A phenylalanine projects from a helix of the target, a LAGLIDADG homing endonuclease domain-containing protein from Actinomycetota, amid a mix of aromatic, small and charged side chains. A 91-residue minibinder lays its third helix across this site, and each candidate below mutates the current lead, the best design up to that point. All structures and outcomes come from computational prediction, and none has been measured.

Target sequence: MALKLELSDERLLGELMNALARHGCLADRVAPNACRIVYPRAWTAREAQLELRFFVRAWQANHPGVQAVLSRYGPGPRVFSQRGIC

Starting binder sequence: NVEKEAKKLLEDHPELIKEYLKGKEILKAQKTSEAQFYYLFFQLYKAIRFAMNGFGGDKEKILAYQKVVLKKIFGLEWDERIKEALKEFYQ

Predicted complex (target, then binder):
Amino acid sequence: MALKLELSDERLLGELMNALARHGCLADRVAPNACRIVYPRAWTAREAQLELRFFVRAWQANHPGVQAVLSRYGPGPRVFSQRGIC
Amino acid sequence: NVEKEAKKLLEDHPELIKEYLKGKEILKAQKTSEAQFYYLFFQLYKAIRFAMNGFGGDKEKILAYQKVVLKKIFGLEWDERIKEALKEFYQ
């Protein structure tokens, strides 16, 4: 279960990754402005995203002008949709 | 008694009390009231995650636990802003 966090200011990513680590997240840089996050204490990706969005919002409120986007990382197993052919 | 069970759950886990108190100090250190509210919501969602371990899906008991943590640790009352922020879980 993994999440992605993207910053509008890549200079601050290291600081944010350190803050995430202090709250029990595992964060790995995957781009200059983005990291992959694993939150081992969360039971599901939905739970992790709900919980961490508030952490990200709090961090973002302390850094005016910086945008942070939290989303799911990579495609999980997909039901290959044939709905376009149904 | 739902409130009694909620208090017992918290009292049985002094290590969580320590974690919540650390969270309270970090909340006090936030630069704006907006950051304080978001950080509070972060702590309350963590409390939901733990209470689900103790009460399963019993949302009435989970809510009672959140109210206990909110009042006893953070010194705050349950209000409409907190209710709105957490409605996705409770609905």

The candidate carrying A35Y and Y39W, both in binder helix 3, is predicted to bind more weakly than the starting design. Originally, binder A35 grazes target A58, A61 and N62, while binder Y39 rests on target H23 and A58. The mutant cannot be placed reliably, so its contacts are unknown. Crowding by the larger rings is plausible, but neither mutation can be singled out.

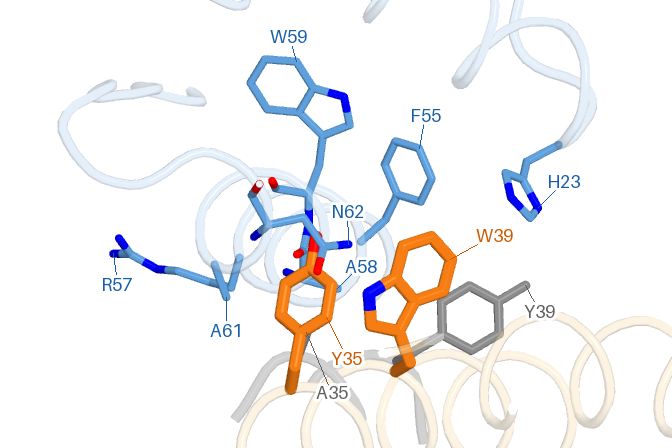
A35Y and Y39W laid onto the earlier design's pose, with old side chains in gray, new ones in orange and target residues, including H23, A58, A61 and N62, in blue. These views use one predicted model apiece and draw its polar contacts as dashes; some don't hold up in repeat predictions, and the text doesn't count them.

With R49L in helix 3, predicted binding is weaker. The binder arginine forms a salt bridge with target E51, hydrogen-bonds to target Y39 and lies against target R41 and E47. No dependable pose emerges for the mutant, but leucine offers neither a charge nor a side-chain hydrogen bond, which probably accounts for the decline.

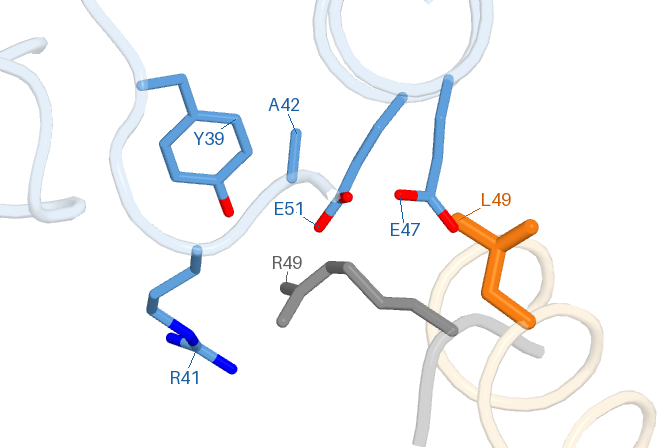
R49L beside target Y39, R41, E47 and E51.

F41L, also in helix 3, is predicted to bind more tightly and becomes the current lead. Both side chains contact target F54, the phenylalanine at the center of the site. Binder L86 in helix 5 now reaches that ring too, while binder K46 loses contact with target E51. The smaller leucine may leave room for both helices to close around F54.

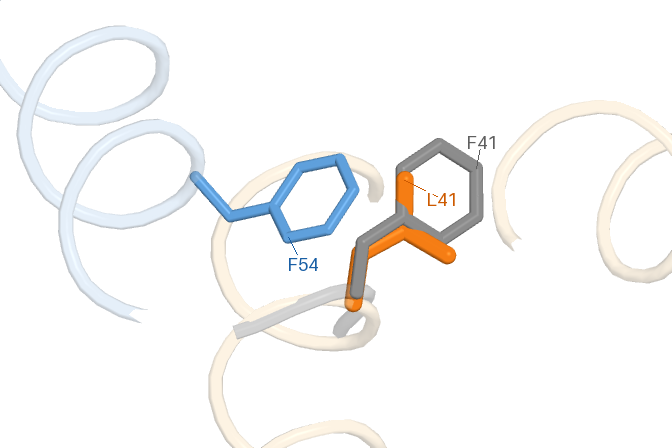
F41L with target F54.

A29E in helix 2 tightens predicted binding and is carried forward. Neither the alanine nor the glutamate holds a consistent target contact in this comparison, so the contacts do not explain the gain. Models of later leads show binder E29 in a salt bridge with target R22, which makes charge attraction a reasonable guess.

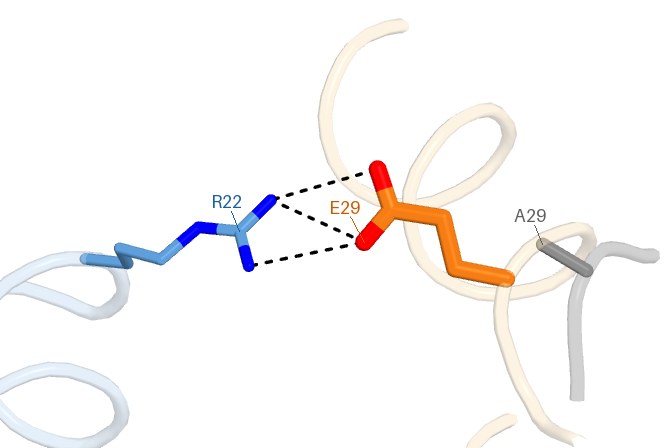
A29E with target R22.

The Y38W candidate is predicted to bind more weakly than the current lead. This helix 3 tyrosine lies against target R57 and A58. Tryptophan keeps both and adds target F54, while binder R49 picks up target E47. The added contacts bring no benefit, perhaps because the bulkier ring fits awkwardly against the target helix.

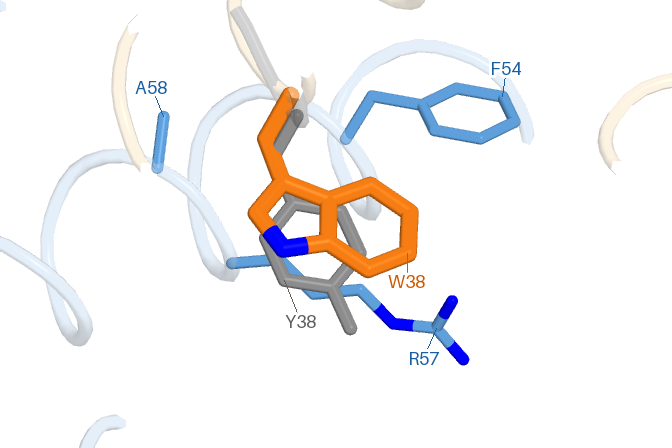
Y38W alongside target F54, R57 and A58.

Together, Y45M and I48A in helix 3 give tighter predicted binding, and both enter the current lead. Methionine retains the tyrosine's contacts with target L50, E51 and F54 and extends to target W43. Binder A48 brushes W43, where isoleucine had no lasting contact. Binder Q43 and K46 gain hydrogen bonds to target H23, while binder K31 and E34 let go of target N62 and A61, and binder R49 trades its hydrogen bond to target Y39 for packing. A flexible nonpolar chain with a small neighbor may suit the surface between W43 and F54, though the two contributions cannot be separated.

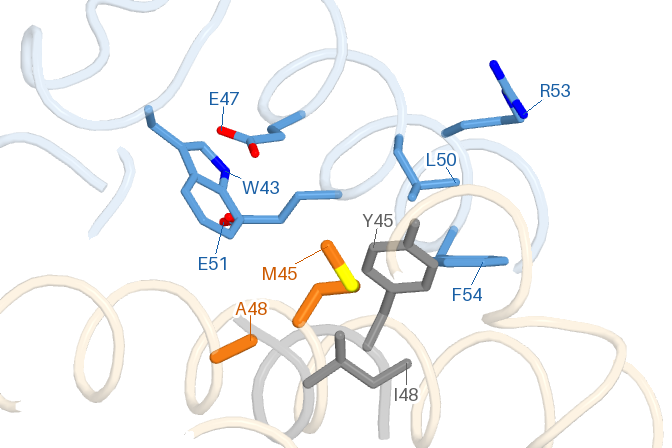
Y45M and I48A among target W43, L50, E51 and F54.

Pairing K46L with A48W in helix 3 yields a candidate predicted to bind far more weakly. Leucine cannot make the lysine's hydrogen bond to the backbone of target H23 and only skims target Y39 and E51. The new tryptophan finds no stable partner, whereas alanine lightly touched target W43. Despite some new contacts elsewhere, binder M45 loses target W43 and L50, and binder Q43 loses its bond to H23. Bulk at position 48 may disturb the methionine's packing, although that mutation is not tested alone.

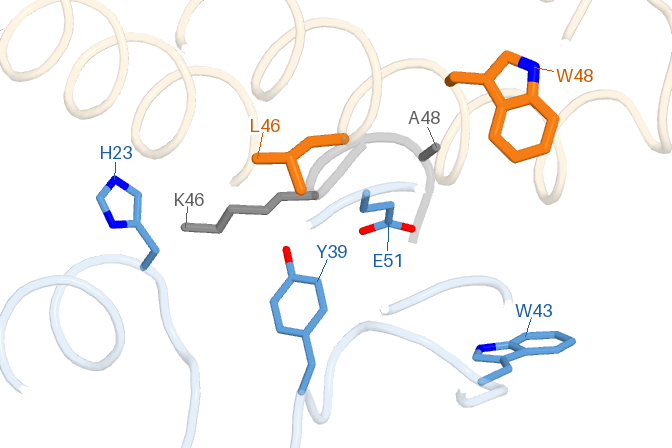
K46L and A48W with target H23, Y39, W43 and E51.

N53E leaves predicted binding essentially unchanged and is not retained. Asparagine and glutamate alike make only glancing contact with target A42. This helix 3 position seems too peripheral for the added charge to matter.

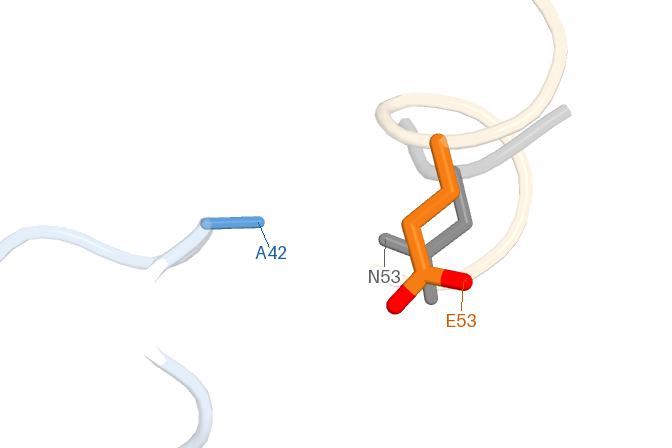
N53E next to target A42.

The K46I candidate is predicted to bind about as tightly as the current lead, which stays in place. Isoleucine gives up the hydrogen bond to the target H23 backbone and just reaches target E51. Binder I26, E29 and R49 lose their respective contacts with target H23, R22 and C86, while binder E88 gains target L50. These losses appear to be either inexpensive or offset.

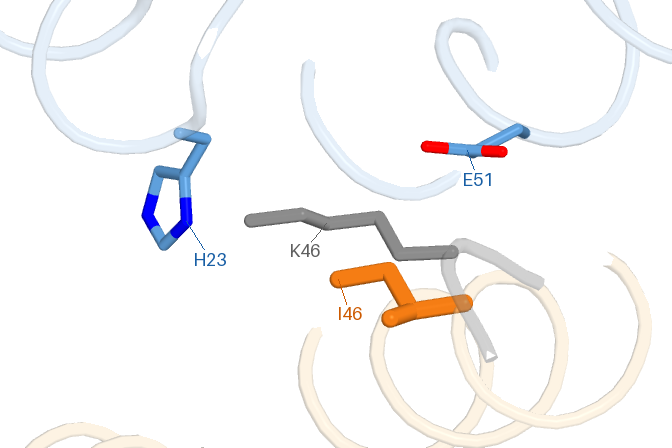
K46I with target H23 and E51.

Combining K46H in helix 3 with F89V in helix 5 weakens predicted binding. Histidine replaces the lysine's hydrogen bond with faint contacts to target H23 and E51. Binder F89 lies against target W43 and E47, but valine reaches only E47. The losses at binder I26, E29 and R49 match those tolerated with K46I, so suspicion falls on the missing aromatic contact with W43, although histidine may contribute.

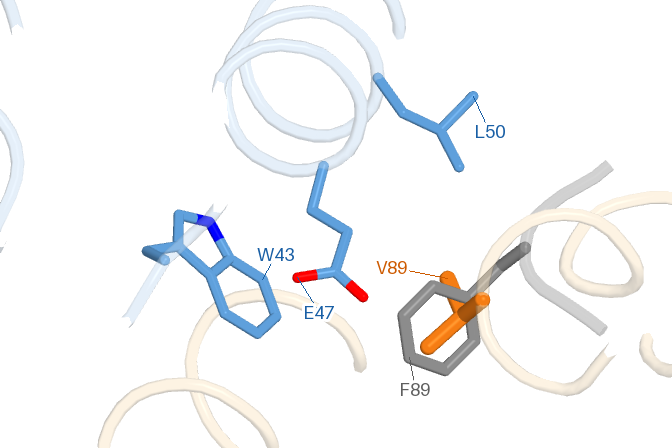
F89V near target W43, E47 and L50.

Y38A makes no appreciable difference to predicted binding, and the tyrosine stays. In the current lead, binder Y38 touches target F54, R57 and A58, and alanine preserves the contacts with R57 and A58. The ring thus appears dispensable, perhaps in part because alanine is so well suited to a helix.

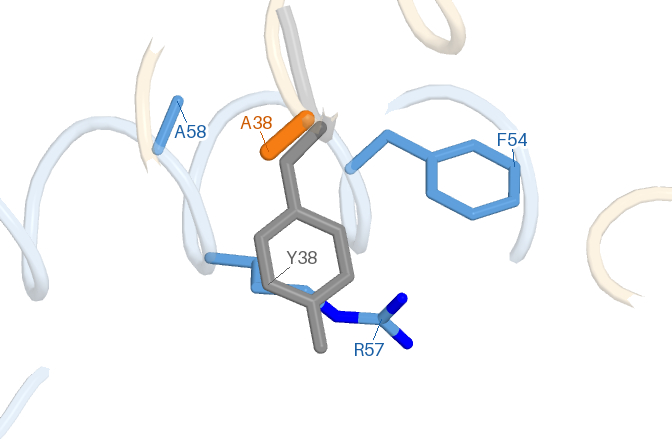
Y38A facing target F54, R57 and A58.

With Y38I, the binder is predicted to bind far more weakly. Isoleucine meets target F54, R57 and A58 just as tyrosine does, so the local contacts do not explain the drop. Farther away, binder M45 loses target L50, while binder E88 gains it and binder K31 meets target N62. Isoleucine branches at its β-carbon, and bulk so near the backbone may alter how helix 3 sits on the target.

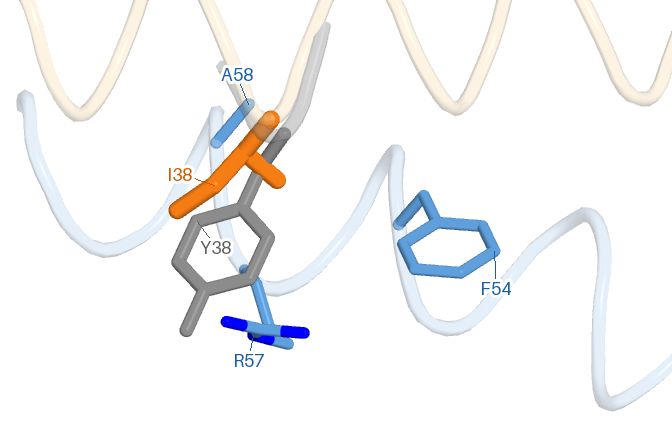
Y38I with target F54, R57 and A58.

For I26L in helix 2, predicted binding is about level, and the current lead is kept. Either isomer rests against target R22 and H23, suggesting that this spot accepts an aliphatic side chain of that size in either shape.

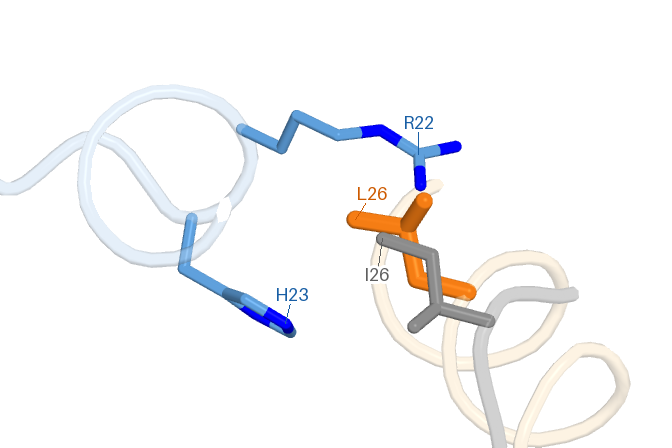
I26L beside target R22 and H23.

The candidate with Y38T and F89L is predicted to bind much more weakly. Threonine maintains the tyrosine's contacts with target F54, R57 and A58, while leucine keeps target E47 but loses target W43. Binder R49 also loses a hydrogen bond to the backbone of target C86. Either mutation could be responsible, since threonine is β-branched like isoleucine at position 38, and leucine, like valine, removes the ring at position 89.

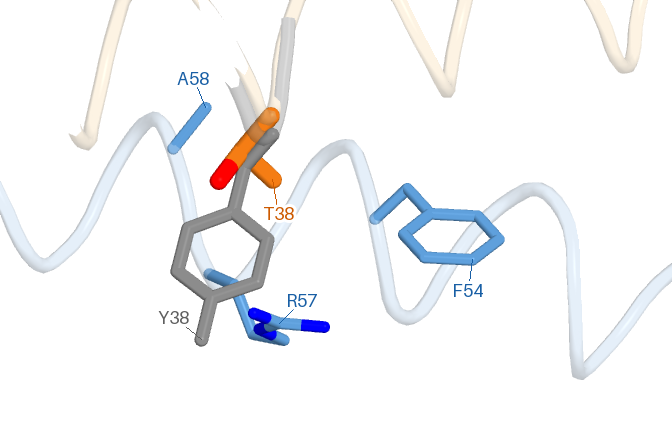
Y38T alongside target F54, R57 and A58.

E34N in helix 3 has little effect on predicted binding and is set aside. Neither side chain engages the target consistently, which fits the indifference to charge. The hydrogen bond from binder Q43 to target H23 disappears without evident cost.

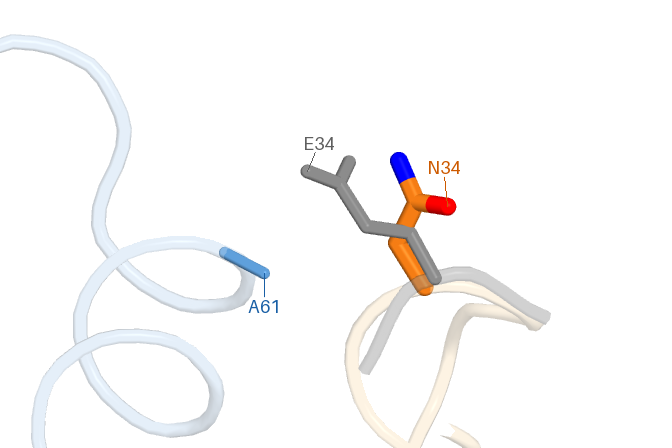
E34N with target A61.

A35I and Q43Y, both in helix 3, give a candidate that is predicted to bind more tightly and takes over as the current lead. Isoleucine settles against target A58 and A61, which alanine only grazed. Tyrosine hydrogen-bonds to target H23 as glutamine did, and also packs against it. Binder K22 gains a hydrogen bond to the target R22 backbone, while binder F42 loses target F54. Fuller packing at either mutated position could explain the improvement.

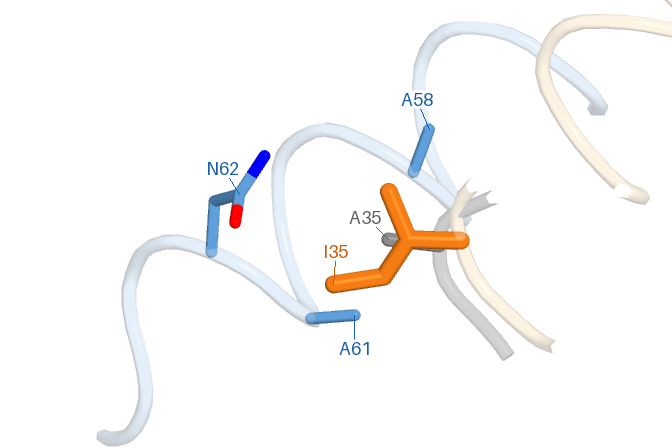
A35I near target A58, A61 and N62.

Binder Y39S is predicted to bind about as well as the current lead and is not adopted. The tyrosine spans target H23, F55 and A58, whereas serine scarcely reaches A58. The contacts do not show why this loss is tolerated, although binder F42, Y43 and I35 cover the same target residues and may make the ring redundant.

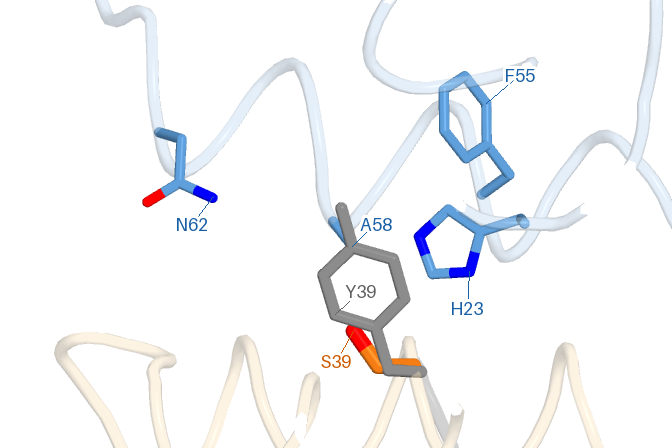
Binder Y39S with target H23, F55, A58 and N62.

The best design overall carries A29E, A35I, F41L, Q43Y, Y45M and I48A, and is predicted to bind far more tightly than the starting design, with a confidently modelled interface.

Final binder sequence: NVEKEAKKLLEDHPELIKEYLKGKEILKEQKTSEIQFYYLLFYLMKAARFAMNGFGGDKEKILAYQKVVLKKIFGLEWDERIKEALKEFYQ

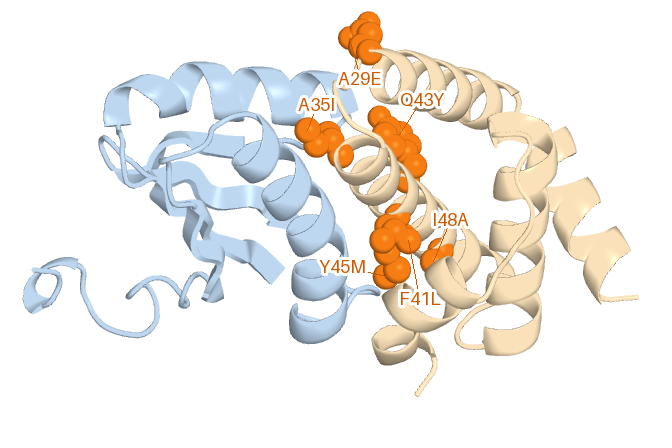
The whole final complex, with the target in pale blue, the binder in pale orange and side chains that differ from the start as orange spheres.

The predictions favor a binder that covers target W43, L50 and F54 with nonpolar side chains. Leucine is preferred to phenylalanine at binder position 41, where it shares F54 with binder L86, and methionine at 45 is favored together with alanine at 48. Binder position 49 favors arginine, which pairs with target E51. Phenylalanine at 89 seems worth keeping against W43, although the evidence comes only from paired mutations.

Around this core, the predictions favor glutamate at binder position 29 near target R22, and the combination of isoleucine at 35, against target A58 and A61, with tyrosine at 43, against target H23. Binder F42 lies on target H23, E51 and F55, and binder E88 forms salt bridges with target R46 and R53, but neither is varied. Binder positions 26, 34, 39, 46 and 53 tolerate the single mutations tried. The predictions argue against leucine at 49 and against tryptophan or β-branching at 38, where tyrosine or alanine serves. Less certainly, they also disfavor a bulky ring at 48 and the simultaneous enlargement of 35 and 39 with aromatic side chains.